Biochemist: The surface this antibody Fv covers is a set of strands, with neighbouring loops and a little helix, on a DUF2283 domain-containing protein from Bacillaceae.

The target sequence is: MRSLITFDMEAELGYIYVLPPSRKSKIESTDELEVNEDIMLDIDSEDRIVGMELFGDTAHALANFAGAKKIYSKSLNKDNNSLIYSFRLSDKEINKTYNAFGISFCFNDDKFQEFVGFDIIDISKYDEKLLDKMTKK

The starting design is: VH: QVQLVQSGAEVKKPGASVKVSCKAFGYIFLRYPMHWVRQAPGQGLEWVGWIIVKYGTTNYAQKFQGRVTMTRDTSISTAYMELSRLRSDDTAVYYCARRLSAYHPLDIWGQGTMVTVSS VL: DIQMTQSPSSVSASVGDRVTIACRASESDLWFVNWYQQRPGKAPQLLIYADYILNSGVPSRFSGSGSGTDFTLTINSLQPEDFATYYCQQLELFPVTFGGGTKLEIK

Here is the predicted structure of the unmutated complex.
């Protein structure tokens, strides 16, 4: 029912709910991603990224996803047999990643400017059952 | 300490314009959007619009389209709201308010600026 | 546009009372609402965000809840400083909208 991605075309600002809002989670901080100032992170008391706010050109790709209620693709990391939940803004190649709070932020360039999506790699931290509810078939 | 300090009260005639300032202290001004909200005497809160301080992009309530302009001067950490073609029903206290994120919307408010529009 | 309807528009209560203020959204697309307190002659102040999270410095006698289109603010054991006007607000969809307010008066 409720959308996990919102986008304001005029203000060029979009939001991704990484997890559905929880009455038991308290937002502890709101900080820029260290490598990209156009990605703001809402971080709860358990050090999980519960939401991401995208600004400017980085946000523009969210227009195609506004209103989405399932955003993840599930896959298996062959190297260690762990589950990965992935969100992608585009199908561009991943050139570089930056890890924070159990999430791998994926970029098409060496300067962390061309955001292509993220992978949730610490599944135990983010609650696999919740992630499954947000996952496409 | 974090605060927003607004310019002083204004008295204007119908047809004139007013520009209200909002100076930020104690935080990184560029990092957070700024909202403008007004309150007519004895009435509730009405959203006027917002500005993404970092980029200067805006979104205005439809009621104010064409009459409101929101800007900022990052060198002095100050946001502005200008309302033109004033009419008597624009008489209100105008507030600026900082937005942190979708989870923490309007956490710090300015003290308000009374704008009175009378003939 | 999402309309936020508050009830009651005013309530009279005594120090020590429990008061519940309701806010209803016209559509069910909201995750949560925020609550602001405005004392007479003062700017509004954020009280509760994301339905139930107390802003820094807000006493534990305040609580919020919500489900679907129905959201509530509860004040347990009213104190003299709690006599103010309370607004609910949504910020998820544009334009941003506030409830009409609930004035809490001393009896």
């Amino acid at each position: 029912m409720r959308s996990l991605i919102t986008f304001d075309m005029e203000a060029e600002l979009g939001y991704i709910y990484v997890l559905p809002p929880s009455r038991k989670s308290k937002i502890e901080s709101t900080d820029e991603l260290e490598v990209n100032e156009d990605i703001m992170l809402d971080i709860d008391s358990e050090d999980r990224i519960v939401g991401m706010e995208l600004f400017g050109d980085t946000a523009h790709a969210l227009a195609n996803f506004a209103g989405a209620k399932k955003i993840y693709s599930k896959s298996l990391n062959k190297d260690n047999n762990s589950l990965i939940y992935s969100f992608r803004l585009s199908d561009k190649e991943i050139n570089k990643t930056y890890n924070a709070f159990g999430i791998s932020f994926c970029f098409n360039d060496d300067k962390f400017q061309e955001f292509v999506g993220f992978d949730i790699i610490d599944i135990s931290k983010y609650d696999e059952k919740l992630l499954d509810k947000m996952t496409k078939k | 300490q974090v605060q927003l300090v607004q310019s002083g009260a204004e008295v204007k005639k119908p047809g004139a314009s007013v520009k209200v300032s909002c100076k930020a202290f104690g935080y990184i001004f560029l990092r957070y959007p700024m909202h403008w909200v007004r309150q007519a005497p004895g009435q509730g809160l009405e959203w006027v619009g917002w500005i993404i301080v970092k980029y200067g992009t805006t979104n205005y309530a439809q009621k104010f389209q064409g009459r409101v302009t929101m800007t900022r001067d990052t060198s002095i950490s100050t946001a502005y709201m200008e309302l033109s073609r004033l009419r008597s029903d624009d008489t209100a206290v105008y507030y600026c308010a900082r937005r942190l994120s979708a989870y923490h919307p309007l956490d710090i408010w300015g003290q308000g600026t009374m704008v009175t529009v009378s003939s | 546009d999402i309309q936020m309807t508050q009830s009651p528009s005013s309530v009279s209560a005594s120090v020590g009372d429990r008061v519940t203020i309701a806010c209803r959204a016209s559509e069910s697309d909201l995750w949560f609402v925020n609550w602001y307190q405005q004392r007479p002659g003062k700017a509004p102040q954020l009280l509760i965000y994301a339905d139930y999270i107390l802003n820094s410095g807000v006493p534990s006698r305040f609580s919020g809840s919500g489900s679907g289109t129905d959201f509530t603010l509860t004040i347990n054991s009213l104190q003299p400083e709690d006599f103010a006007t309370y607004y609910c607000q949504q910020l998820e969809l544009f334009p941003v909208t506030f409830g009409g307010g609930t004035k809490l008066e001393i009896k």

Structural biologist: That surface mixes acidic side chains with aromatic and aliphatic patches. All structures and outcomes here are computed, not measured. Numbering runs sequentially along each chain, without an antibody scheme.

Biochemist: Does light-chain Y52L improve complementarity with the target?

Structural biologist: No, predicted binding is about the same, so the starting design remains the baseline. Tyrosine rests against target S22 and R23, while leucine only grazes R23. New contacts elsewhere may compensate, including a hydrogen bond from light-chain Y49 to the target's I27 backbone.

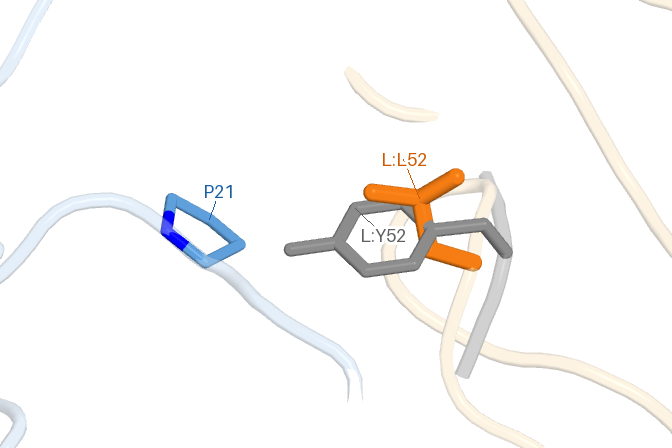
Light-chain Y52L near target P21, with the old binder laid onto the new pose, the old side chain gray, the new one orange and the target blue. Here and below, any dashes link polar atoms that lie close in one sampled model; the text counts only contacts that most of the models share.

Biochemist: What does heavy-chain Y55G do to the interaction?

Structural biologist: It is predicted to loosen it. Tyrosine hydrogen-bonds to target D38 and lies against F55. Glycine has no side chain for either job, and nearby hydrogen bonds to target D8 and A11 also disappear.

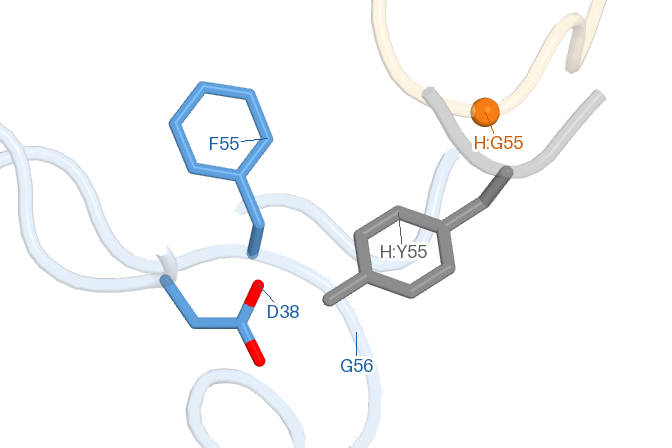
Heavy-chain Y55G with target D38, F55 and G56.

Biochemist: How does light-chain I53V compare with the baseline?

Structural biologist: It probably outperforms it, and is carried forward. Isoleucine hardly reaches target K26, whereas valine settles against it, suggesting that the shorter branch fits better. Heavy-chain P33 also gains contact with target F55, although heavy-chain R31 loses its salt bridge to target D31.

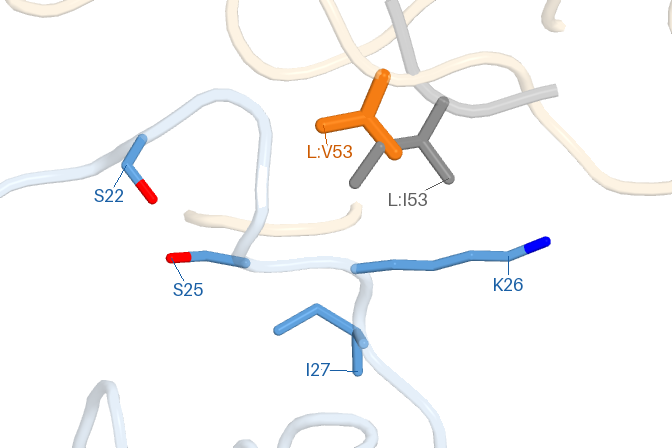
Light-chain I53V with target S22, S25, K26 and I27.

Biochemist: Does light-chain L30F improve the fit?

Structural biologist: No, predicted binding worsens sharply. Leucine's backbone hydrogen-bonds to target R2, which phenylalanine merely brushes, and heavy-chain W50 loses a hydrogen bond to target D8. The substitution may shift how the loop sits.

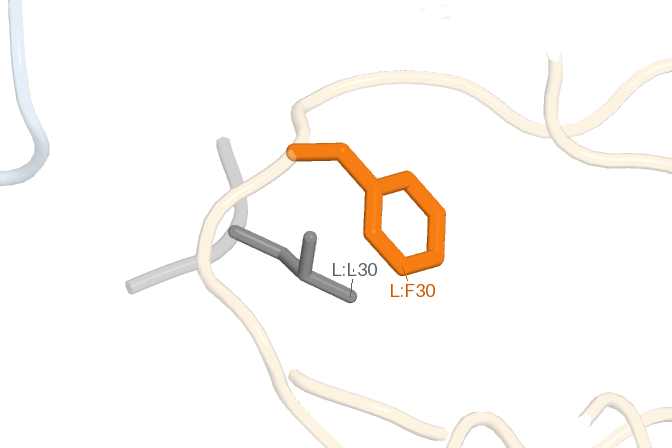
Light-chain L30F, with no target residue close enough to be drawn.

Biochemist: Tell me what light-chain W31E does to the interaction.

Structural biologist: It loosens the modelled interaction greatly. Tryptophan contacts target R2, L4, Y17, P20 and P21, and hydrogen-bonds to the S3 backbone. Glutamate presumably cannot replace that broad ring, but its complex is too uncertain to read contacts from.

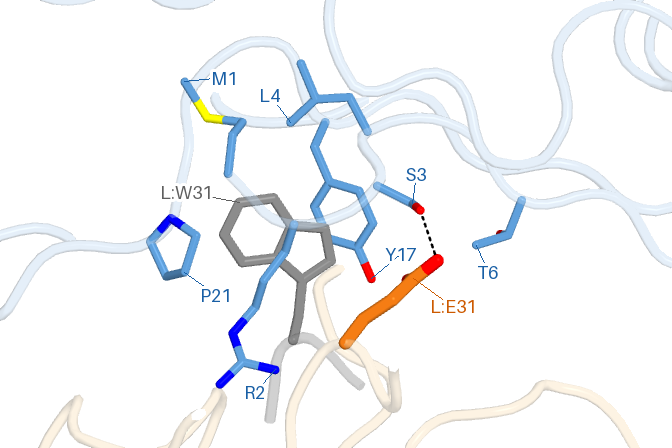
Light-chain W31E with target R2, S3, L4, Y17 and P21.

Biochemist: How does heavy-chain Y103Q fare against the baseline?

Structural biologist: It is expected to do better, and joins the baseline. Tyrosine spreads across target Y15, Y17, P21, I27, D42 and V50. Glutamine keeps Y15, Y17 and I27 and adds a hydrogen bond to Y15, so a well-placed amide may be worth more than wider coverage. Heavy-chain K54 also switches its salt bridge from target E37 to E32.

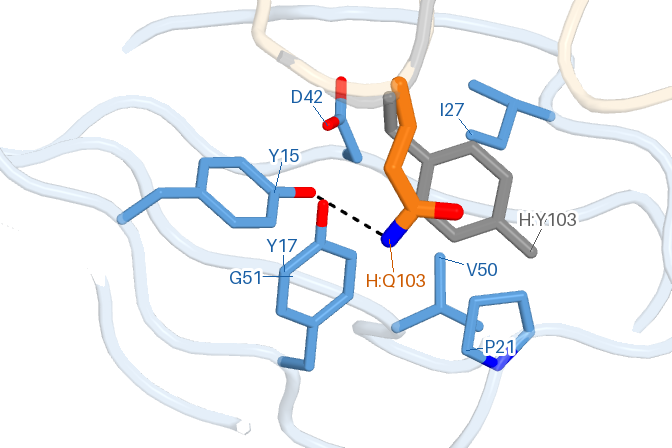
Heavy-chain Y103Q with target Y15, Y17, P21, I27, D42 and V50.

Biochemist: Is complementarity better with heavy-chain A102F?

Structural biologist: No, computed binding is far worse. Alanine sits against target Y15, its backbone hydrogen-bonded to E53. Phenylalanine reaches target T6 and L13 as well but loses that bond, while heavy-chain Y32 and P33 lose contacts. The ring may wedge the surfaces apart.

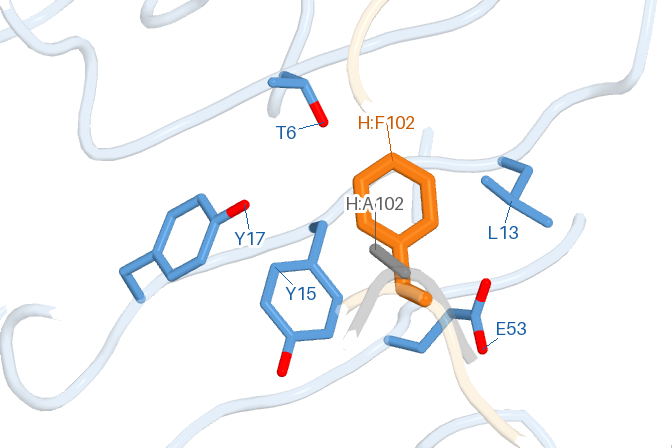
Heavy-chain A102F with target T6, L13, Y15 and E53.

Biochemist: What happens to the interaction with heavy-chain S101A?

Structural biologist: It is predicted to loosen a great deal. Serine hydrogen-bonds to target D42, while alanine, lacking the hydroxyl, only skims that area. Heavy-chain Y32 also loses its bond to target T30 and its contact with M40, so the serine may help position the neighbouring loop.

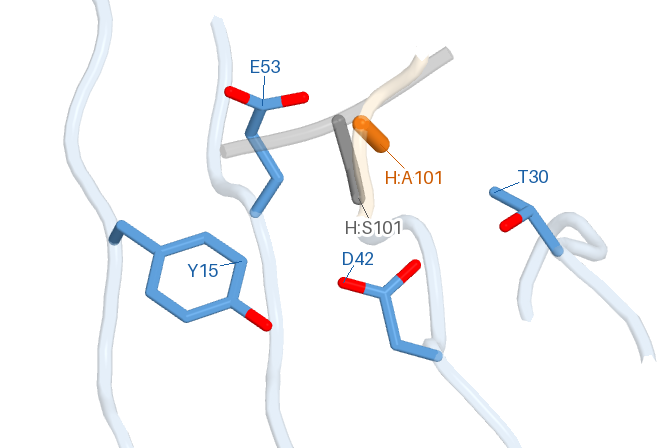
Heavy-chain S101A with target Y15, T30, D42 and E53.

Biochemist: Weigh heavy-chain R99E against the baseline.

Structural biologist: It probably underperforms by a wide margin. Arginine forms a salt bridge with target E53, and the substitution would put acid opposite acid. Repulsion is a reasonable inference, though no reliable binding arrangement emerges to show it.

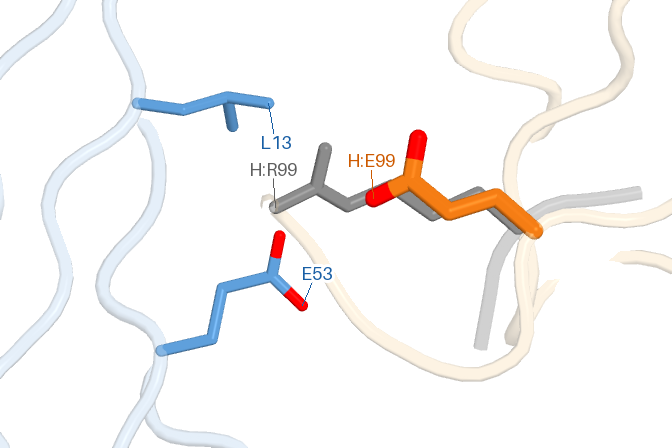
Heavy-chain R99E with target L13 and E53.

Biochemist: Does heavy-chain Q103I make a better match to the target?

Structural biologist: No, predicted binding falls steeply. Of glutamine's partners, target Y15, Y17 and I27, isoleucine retains only Y17. Its branched hydrocarbon cannot supply the hydrogen bond to Y15, which likely contributes.

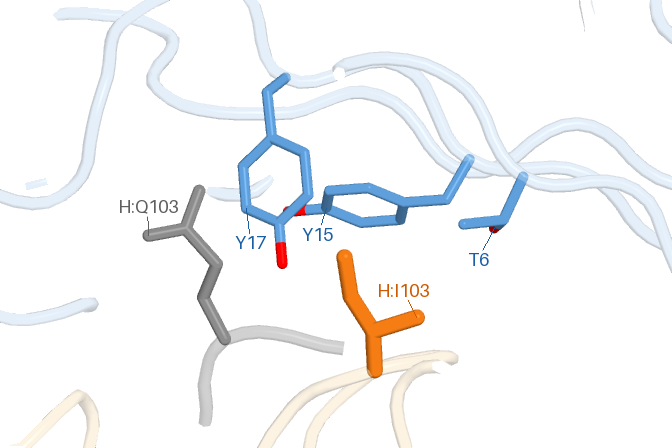
Heavy-chain Q103I with target T6, Y15 and Y17, the old binder laid onto the new pose.

Biochemist: What does heavy-chain Q103F do to the interaction?

Structural biologist: It loosens it greatly in the prediction. Phenylalanine covers the same target residues as the original tyrosine, but lacks glutamine's hydrogen bond to target Y15, and heavy-chain Y32 and P33 lose contacts. Taken together, the variants suggest that this polar link matters more than hydrophobic bulk.

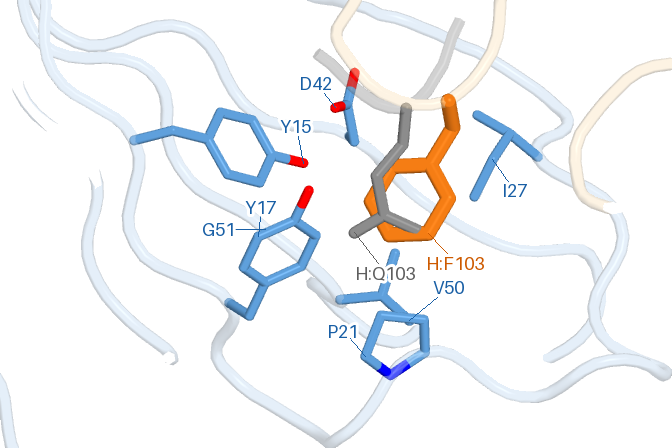
Heavy-chain Q103F with target Y15, Y17, P21, I27, D42 and V50.

Biochemist: Where does light-chain L30E stand relative to the baseline?

Structural biologist: It probably outperforms it, and is kept. Leucine offers a backbone hydrogen bond to target R2. Glutamate instead hydrogen-bonds to target S3 and forms a salt bridge with K69, apparently making better use of these polar surroundings. Heavy-chain contacts around target A11 also rearrange.

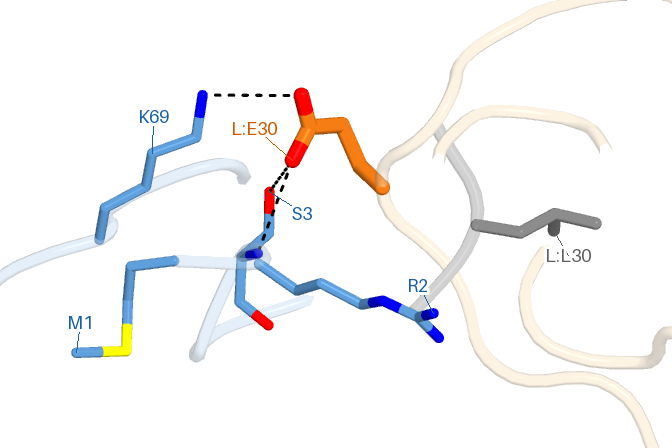
Light-chain L30E with target R2, S3 and K69, the old binder laid onto the new pose.

Biochemist: Does light-chain E30Y improve complementarity?

Structural biologist: No, predicted binding is essentially unchanged, and glutamate stays. Tyrosine trades the hydrogen bond and salt bridge for packing against target S3 and G67, so the charge seems dispensable. Both residues engage S3, unlike phenylalanine in the earlier round, but the contacts don't explain why a hydroxyl separates the two rings so strongly.

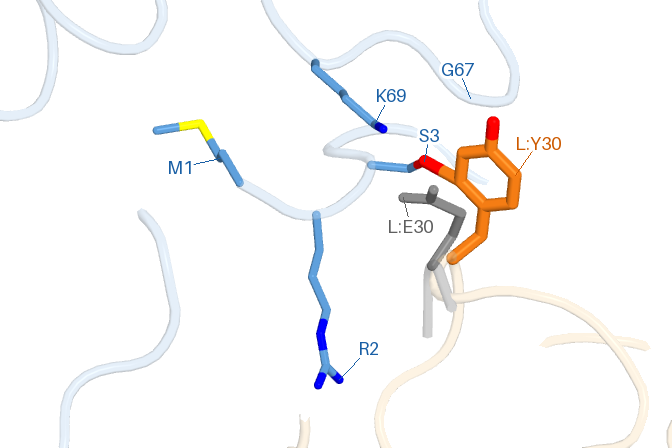
Light-chain E30Y with target R2, S3, G67 and K69.

Biochemist: Tell me how light-chain Y52N affects the interaction.

Structural biologist: The modelled interaction becomes much looser. In this baseline, tyrosine lies against target P21 and R23 and hydrogen-bonds to the P21 backbone. Asparagine keeps R23, adding a backbone hydrogen bond, but gives up P21. Leucine's neutral result suggests that nonpolar surface matters, though that round uses a different baseline.

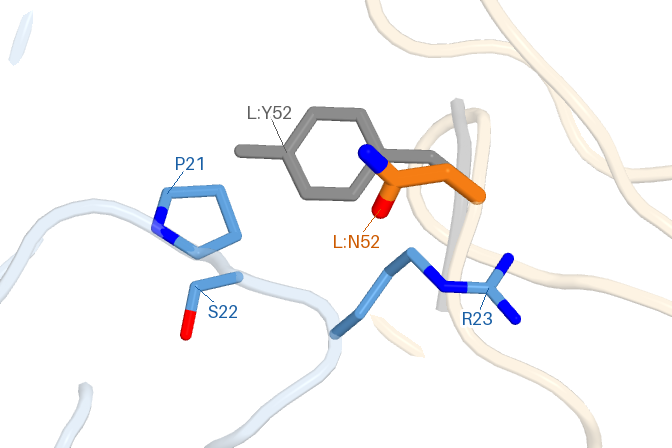
Light-chain Y52N with target P21, S22 and R23.

Biochemist: How does heavy-chain R31Y compare with the baseline?

Structural biologist: It probably falls far short. Tyrosine keeps arginine's contacts with target E32 and M40 and touches D31, but cannot form the salt bridge to it. Charge may be only part of the reason, since the light-chain I53V round improves despite losing that bridge. Here heavy-chain Y32, P33 and N59 lose contacts too.

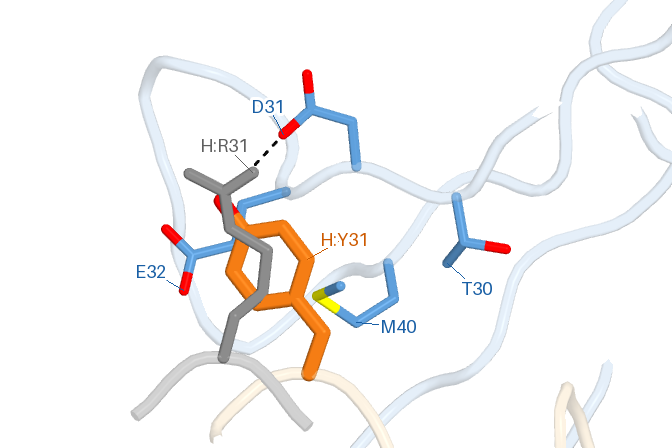
Heavy-chain R31Y with target T30, D31, E32 and M40.

Biochemist: Which design comes out best overall?

Structural biologist: The one with heavy-chain Y103Q and light-chain L30E+I53V. It is predicted to bind far better than the start, with a confidently modelled interface.

Its sequence is: VH: QVQLVQSGAEVKKPGASVKVSCKAFGYIFLRYPMHWVRQAPGQGLEWVGWIIVKYGTTNYAQKFQGRVTMTRDTSISTAYMELSRLRSDDTAVYYCARRLSAQHPLDIWGQGTMVTVSS VL: DIQMTQSPSSVSASVGDRVTIACRASESDEWFVNWYQQRPGKAPQLLIYADYVLNSGVPSRFSGSGSGTDFTLTINSLQPEDFATYYCQQLELFPVTFGGGTKLEIK

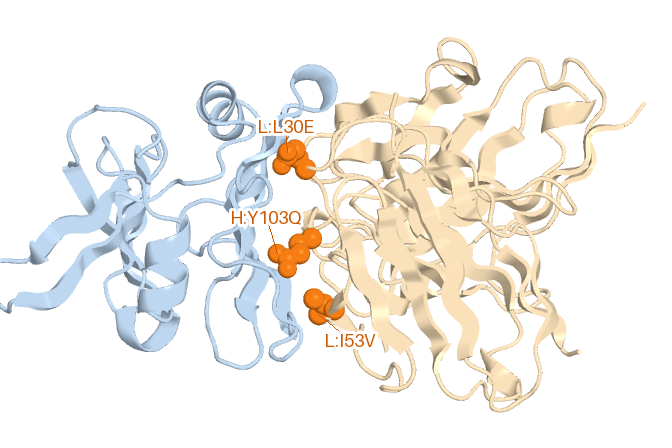
The whole final complex, with the target pale blue, the binder pale orange and the side chains that differ from the start as orange spheres.

Biochemist: So what does this target want from a binder?

Structural biologist: The predictions favor precise polar pairing between the heavy-chain CDR3 loop and the target's strands: arginine at 99 for target E53, serine at 101 for target D42, a small alanine at 102, and glutamine at 103 for target Y15. Around that core, they favor heavy-chain R31 beside target D31, and heavy-chain Y55 spanning target D38 and F55.

On the light-chain side, they favor tryptophan at 31, tyrosine or perhaps leucine at 52, compact valine at 53, and glutamate or tyrosine at 30 to engage target S3.

They argue against reversing the charge at heavy-chain 99, enlarging 102, putting pure hydrocarbon at 101 or 103, removing the side chain at 55 or placing tyrosine at 31. Light-chain L30F, W31E and Y52N are likewise disfavored. Touching more of this target does not by itself improve predicted binding, particularly when it costs a well-placed hydrogen bond.